Client: The target is aminoglycoside phosphotransferase from Streptomycetaceae, possibly a single domain of it: MGLGDAAVDLIAAWYLLPAHARGVFRTALRADDAAWARGRGWALSTALGELRYYRDSNPAMVTIARHVIREVLTDDGSAP
The starting binder is a nanobody, numbered sequentially along its chain: QVQLVESGGGLVQPGGSLRLSCAASGFTISNYLMSWVRQAPGEGFEWVSSIPSSGRTYDGDSAKGRFTTSRDDAKNTLYLQMSNLQPEDTGVYYCATLIISGGRITSVSWGQGTQVTVSS

The predicted pose of the binder on its target:
């Protein structure tokens, strides 16, 4: 439940993990619905900012940002 | 410049053990969530474990009961102790983290990986 730190931990779900691992990761972090929704929103907002910021200066981060945006948008929070 | 270097992989028989190391340079791991991820031949990446600065590990399904993740902040090194290894554990093992400065991710750092092969 740490402030700031929890946000960083949560966005790893979309930056580092494949889709099938996110449920297990969420359970391990004990993230409730509100925290998970905030984490998903933070991941999206962060990636959109990186896309704009790094467009002409860091192609690796642009590639990562596009990936995260796709992951967040396809992971809309719907139950299976 | 941020760098992560994995080591300790190798060839082991089923049931065997290995200890992987991830030496970090260019930043101090003490304030970062550190993760182990693996990729089997022809497969996507699988999350193995994560350990935040608090030290409480989060384990993926493959790690529960067999792998122990630890960190030695004084040596700036992340460890993965693997036991009872099986052929399905074969793959390249990477350590990874998100580098953040000024409220912005500046890199997603991955090592080059270390090969683990479990074969009789």
């Amino acid at each position: 439940m740490g402030l700031g730190d929890a946000a960083v931990d949560l966005i790893a779900a979309w930056y580092l993990l494949p889709a099938h691992a996110r449920g297990v990761f969420r359970t391990a972090l004990r993230a409730d619905d509100a925290a998970w929704a905030r984490g998903r929103g933070w991941a999206l907002s962060t990636a959109l900012g990186e896309l704009r910021y790094y467009r002409d200066s860091n192609p690796a981060m642009v590639t990562i940002a596009r990936h995260v945006i796709r992951e967040v948008l396809t992971d809309d929070g719907s139950a299976p | 410049q941020v760098q992560l270097v994995e080591s300790g992989g190798g060839l082991v028989q089923p049931g065997g053990s290995l200890r992987l190391s991830c030496a970090a340079s260019g930043f101090t791991i003490s304030n970062y969530l550190m993760s182990w991820v693996r990729q089997a031949p022809g497969e996507g990446f699988e999350w193995v474990s994560s350990i935040p600065s608090s030290g409480r590990t989060y384990d993926g399904d493959s790690a529960k009961g067999r792998f122990t993740t630890s960190r030695d902040d004084a040596k700036n090194t992340l460890y993965l102790q693997m036991s009872n290894l099986q052929p399905e554990d074969t793959g390249v093992y990477y350590c990874a983290t998100l580098i953040i400065s000024g409220g912005r991710i500046t890199s997603v750092s991955w090592g080059q990986g270390t090969q683990v092969t479990v074969s009789s």

Consultant: Every structure and effect on binding here comes from computation, not experiment.

Client: Imagine a variant differing from the starting design only by V108F. How would its affinity compare?

Consultant: Predicted affinity is lower. V108, in CDR3, rests against the target's I64, whereas with phenylalanine the binder has no reliable placement. The ring may be too bulky. The starting design remains the current lead.

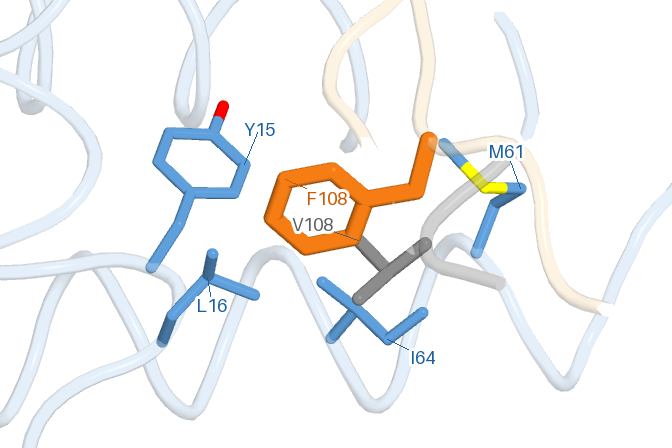
V108F beside target Y15, L16, M61 and I64, with the old side chain gray, the new one orange and target residues blue. Here and below, any dashes link polar atoms that lie close in one sampled model; a bond that most other predictions lack is treated as absent in the text.

Client: Is Y58F+T106L predicted to strengthen or weaken binding?

Consultant: To weaken it, so neither mutation stays. Y58 in CDR2 lies against target A28 and L29, while T106 in CDR3 grazes target Y54, N58 and M61. The variant's binding position is uncertain. Losing the tyrosine hydroxyl or enlarging residue 106 could be responsible.

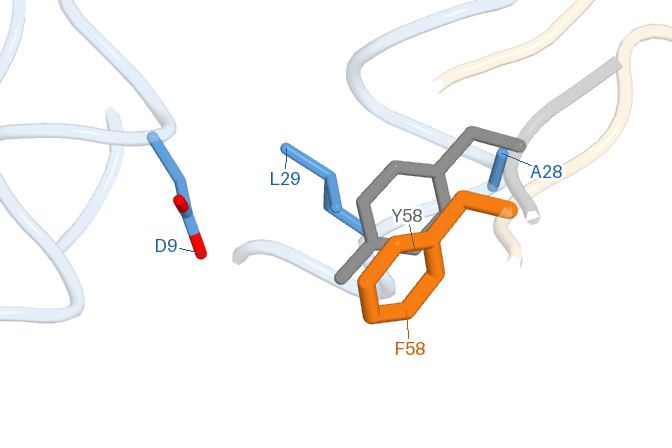
Y58F with target D9, A28 and L29.

Client: What happens to affinity when L98F is introduced?

Consultant: Predicted affinity rises, and this becomes the current lead. L98 in CDR3 meets I11, A12, Y15 and L16 on a target helix. Phenylalanine keeps all but Y15, and binder I105 gains contact with target E50. The broader ring probably fills this hydrophobic patch better.

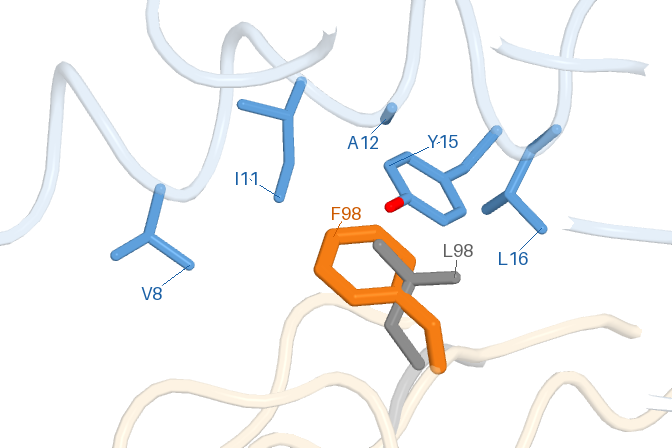
L98F with target V8, I11, A12, Y15 and L16.

Client: Could you help me understand how S54D+F98L affects recognition?

Consultant: Modelled recognition suffers badly, and both are dropped. The variant gives up the ring against target I11, A12 and L16 and has no convincing fit. Leucine was workable in the starting design, which casts suspicion on the new charge in CDR2, although binder S54 has no lasting target contact to explain that.

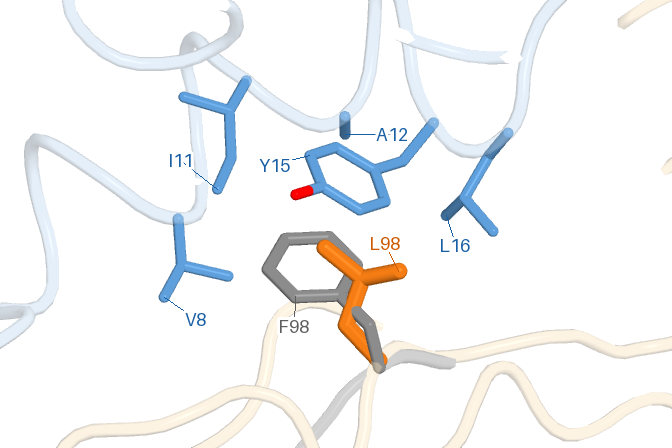
F98L with target V8, I11, A12, Y15 and L16.

Client: What does T97H+I105L do to binding?

Consultant: It greatly weakens predicted binding, so the current lead stands. In CDR3, T97 only brushes target L16, but I105 nestles against target Y15, E50 and M61, with backbone hydrogen bonds to E50 and Y54. The variant cannot be placed with confidence. Leucine's different branching or histidine's bulk might disturb the loop.

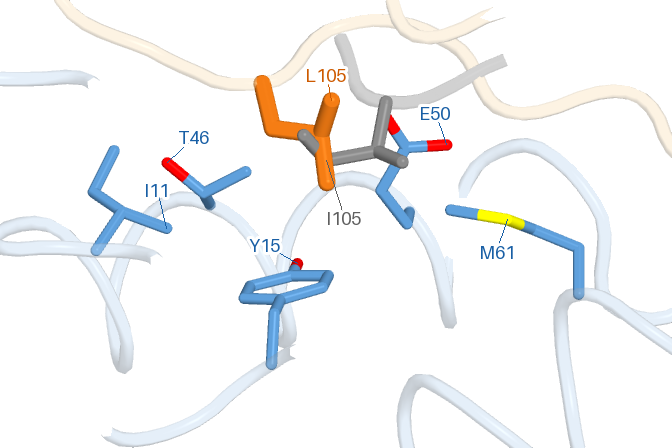
I105L with target I11, Y15, T46, E50 and M61.

Client: Suppose the only difference is I105V. How does affinity compare?

Consultant: Predicted affinity is higher, making this the current lead. Valine keeps the same contacts with target Y15, E50 and M61 and both backbone hydrogen bonds, so contacts alone don't explain the gain. Perhaps it sits more comfortably, being smaller while still branching next to the backbone.

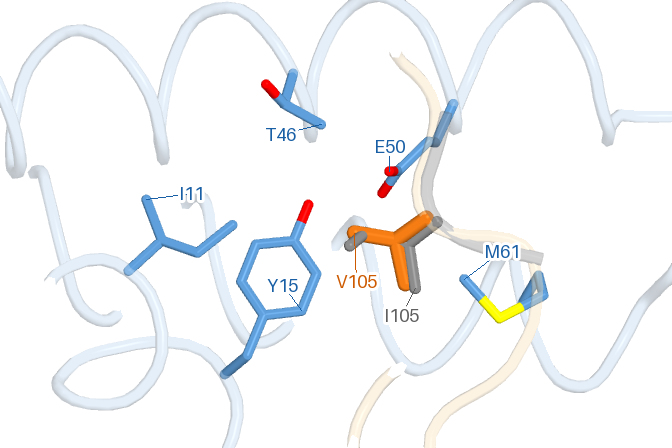
I105V with target I11, Y15, T46, E50 and M61.

Client: Is V108A expected to strengthen or weaken binding?

Consultant: To weaken it, so valine stays. Alanine still reaches target I64, but binder R104 loses its contact with target E50. With both phenylalanine and alanine faring worse, this position seems to suit a medium-sized hydrophobic side chain.

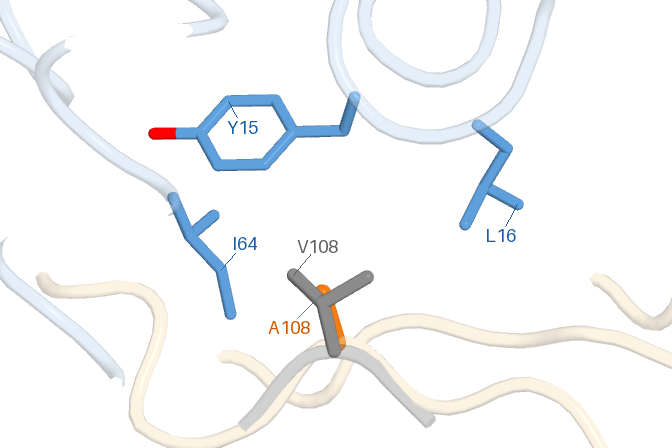
V108A with target Y15, L16 and I64.

Client: What happens to affinity with L33G+F98L?

Consultant: Computed affinity falls, and neither is kept. Glycine removes the contact that L33, in CDR1, makes with target D9. L98 touches target I11, A12, Y15 and L16, and binder I100 picks up target V8, apparently without compensating. Leucine is already the less favored choice at 98, so glycine's share is unclear.

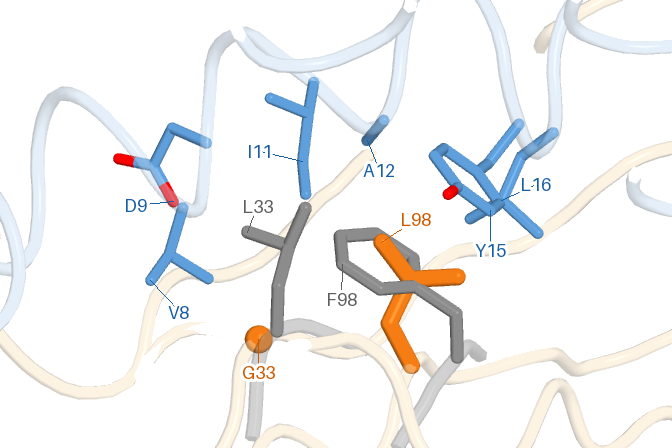
F98L and L33G with target V8, D9, I11, A12, Y15 and L16.

Client: How does P52A+I99L affect recognition of the target?

Consultant: Predicted recognition improves, and both join the current lead. Residue 52 in CDR2 only skims target D9 before and after, and residue 99 in CDR3 has no consistent target contact either way. An effect on loop shape is possible, but the contacts offer no explanation, and neither mutation can be credited alone.

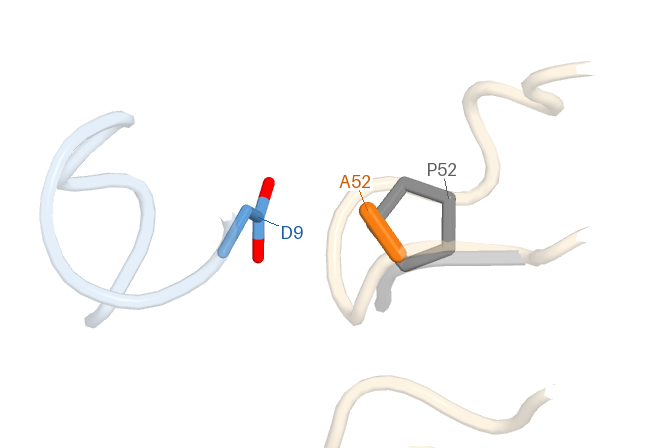
P52A with target D9.

Client: What does S53K+T106S do to binding?

Consultant: It strengthens modelled binding, so both enter the current lead. Residue 53 in CDR2 makes no stable target contact as serine or lysine. T106 lightly touches target Y54 and M61, and serine adds a faint contact with N58. That is too little to explain the gain or assign it to either mutation.

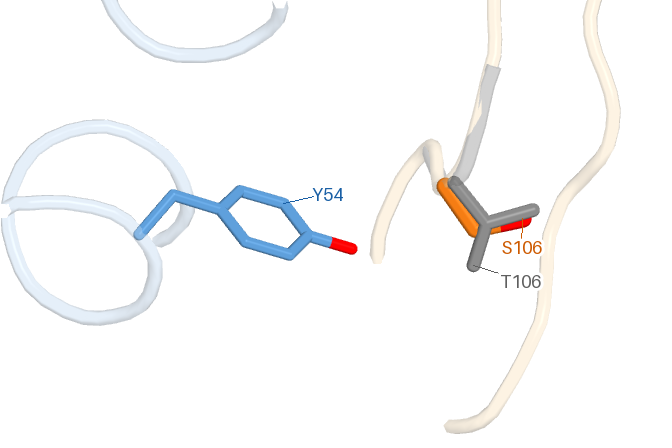
T106S with target Y54.

Client: Picture the current lead with D59Y+F98R. How would its affinity compare?

Consultant: Predicted affinity is far lower, and both are discarded. D59 in CDR2 hardly touches target A28, while F98 covers target I11, A12 and L16. No dependable arrangement emerges for the variant. Burying arginine's charge in that hydrophobic patch is a plausible cause, though the tyrosine may contribute.

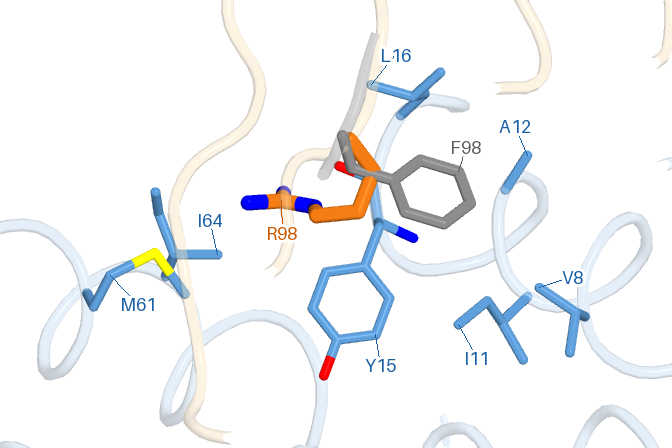
F98R laid onto the earlier design's pose, with target V8, I11, A12, Y15, L16, M61 and I64.

Client: Is V105Y predicted to strengthen or weaken binding?

Consultant: To weaken it sharply, so valine remains. V105 fits against target Y15, E50 and M61, and with tyrosine the binder's placement becomes doubtful. A large ring probably cannot fit while the backbone stays close enough to hydrogen-bond with target E50 and Y54.

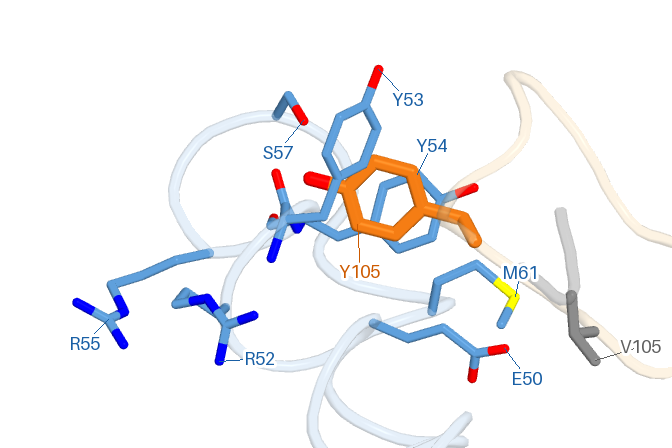
V105Y laid onto the earlier design's pose, with target E50, R52, Y53, Y54, R55, S57 and M61.

Client: What happens to affinity when Y58E goes in?

Consultant: Predicted affinity falls steeply, and tyrosine stays. In the current lead, Y58 hydrogen-bonds to target D9 as well as lying against A28 and L29. Glutamate keeps those two neighbors but loses the bond, and binder F98 gains target V8. Losing the ring and hydroxyl probably matters, and a negative charge near D9 could add repulsion.

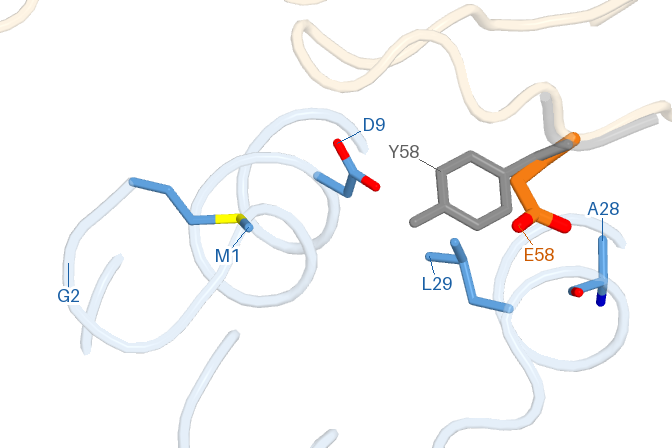
Y58E with target M1, G2, D9, A28 and L29.

Client: Could you explain the effect of R104K on recognition?

Consultant: Modelled recognition suffers greatly, so arginine is retained. R104 in CDR3 lies against target E50 and Y53, whereas lysine finds no steady partner. Binder A96 also loses target L16, though I100 gains target V8. Positive charge alone seems insufficient, and arginine's flat guanidinium group may be what suits this surface.

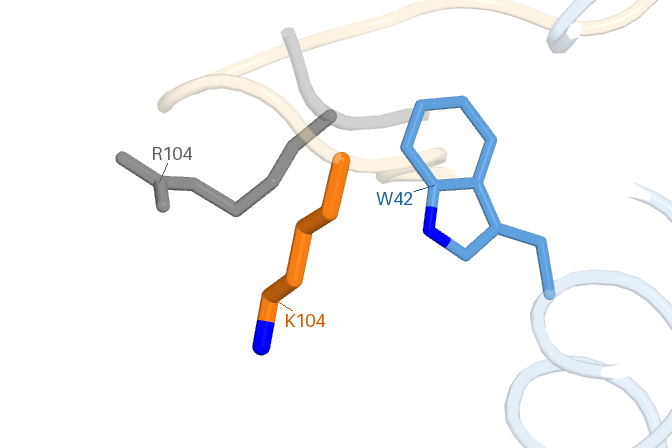
R104K with target W42, the old binder laid onto the new pose.

Client: What does Y58I do to binding?

Consultant: It greatly weakens predicted binding and is dropped. Isoleucine keeps target A28 and L29 but cannot hydrogen-bond to D9. Binder K53 gains a salt bridge with target D5, while binder F45 and A96 lose target P18 and L16, respectively. Since a neutral replacement also fares badly, tyrosine's ring and hydroxyl seem important in themselves.

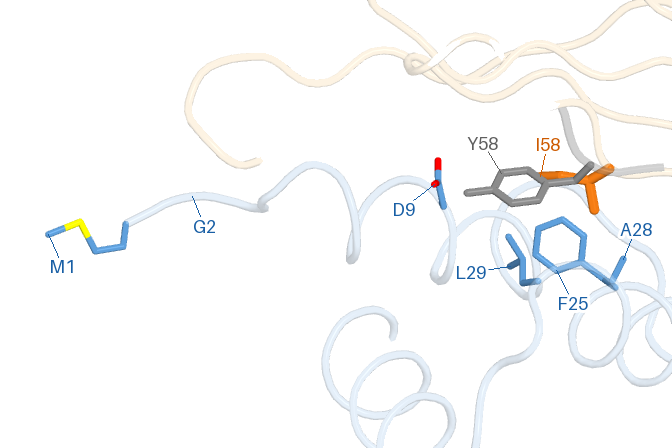
Y58I with target M1, G2, D9, F25, A28 and L29.

Client: Imagine a version carrying Y58D+R104N. How would its affinity compare?

Consultant: Predicted affinity is far lower, leaving the current lead unchanged. The binder has no trustworthy placement. These short polar side chains probably cannot reproduce Y58's contacts with target D9, A28 and L29, or R104's with E50 and Y53. Either could account for the loss.

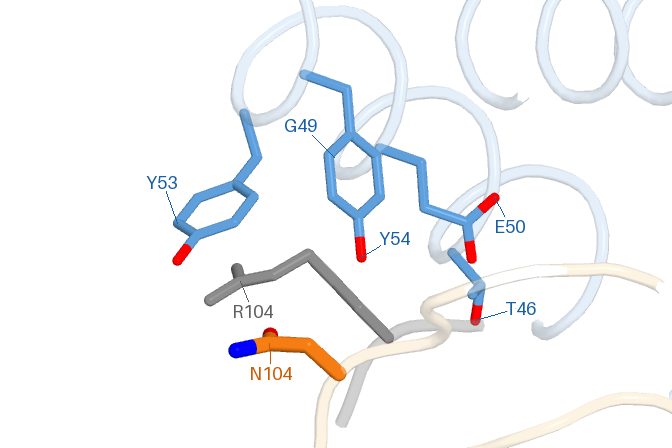
R104N laid onto the earlier design's pose, with target T46, G49, E50, Y53 and Y54.

Client: Is S54A+R56A expected to strengthen or weaken binding?

Consultant: Neither; predicted binding stays about the same, and the pair is not adopted. In CDR2, R56 sits near the like-charged target R30, and alanine removes that proximity. Residue 54 has no persistent contact either way. Binder F98 and I100 both gain target V8, yet there is no net benefit, suggesting any repulsion is minor or its relief is offset.

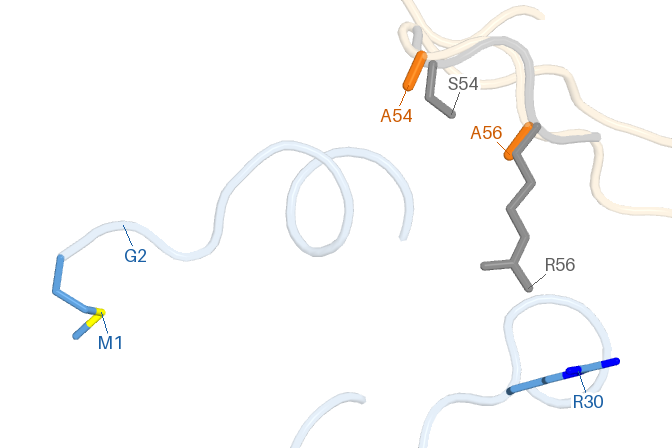
R56A and S54A with target M1, G2 and R30.

Client: What happens to affinity with L33W+S106W?

Consultant: Computed affinity drops heavily, and neither is kept. L33 rests on target D9, and S106 just skirts target Y54, N58 and M61. With two tryptophans, the complex has no well-defined arrangement. Crowding at either position is a reasonable guess.

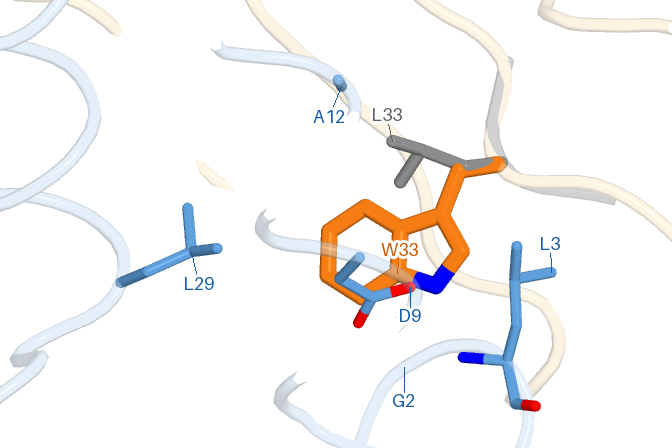
L33W laid onto the earlier design's pose, with target G2, L3, D9, A12 and L29.

Client: And how does V105N affect recognition?

Consultant: Predicted recognition suffers severely, so valine stays. The snug fit against target Y15, E50 and M61 gives way to an uncertain binding position. Asparagine is similar in size but polar, and lacks valine's branching next to the backbone, so smallness alone appears insufficient.

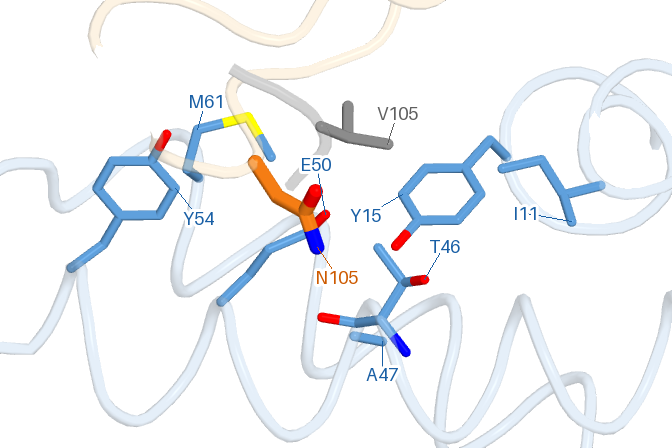
V105N laid onto the earlier design's pose, with target I11, Y15, T46, A47, E50, Y54 and M61.

Client: Which design comes out best overall?

Consultant: The one carrying P52A+S53K+L98F+I99L+I105V+T106S. It is predicted to bind far better than the start, with moderate confidence in its interface: QVQLVESGGGLVQPGGSLRLSCAASGFTISNYLMSWVRQAPGEGFEWVSSIAKSGRTYDGDSAKGRFTTSRDDAKNTLYLQMSNLQPEDTGVYYCATFLISGGRVSSVSWGQGTQVTVSS

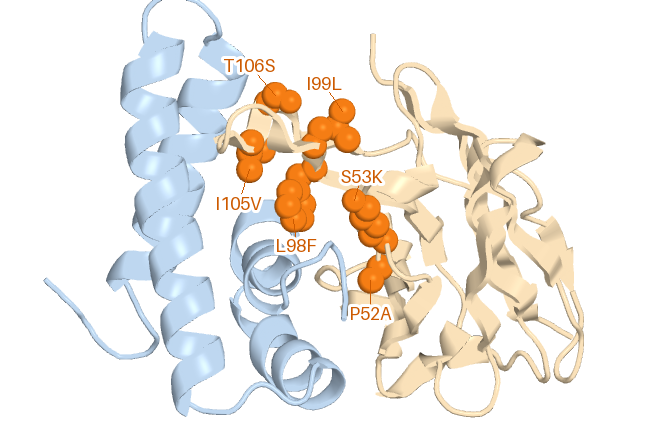
The final complex, with the target pale blue, the binder pale orange and side chains that differ from the start as orange spheres.

Client: So what does this target want from a binder?

Consultant: The predictions favor a closely fitted, largely hydrophobic CDR3. They prefer phenylalanine at 98 against target I11, A12 and L16, and medium-sized valine at 108 against I64. Position 105 suits a compact, branched hydrophobe, ideally valine, against target Y15, E50 and M61, with backbone hydrogen bonds to E50 and Y54. They also favor arginine at 104, against target E50 and Y53, and tyrosine at 58 in CDR2, which covers A28 and L29 and hydrogen-bonds to D9.

The binder's framework contributes too, though no variant tests it: W47 meets target L17, V24, F25 and A28, F45 meets P18 and H20, and W110 meets L16.

The predictions argue against large rings at 105 or 108, asparagine at 105, alanine at 108, and replacing Y58 or R104, even with lysine for the latter. Evidence from paired mutations, which is less certain, also discourages charge at 98, aspartate at 54, glycine or tryptophan at 33, and bulk at 106.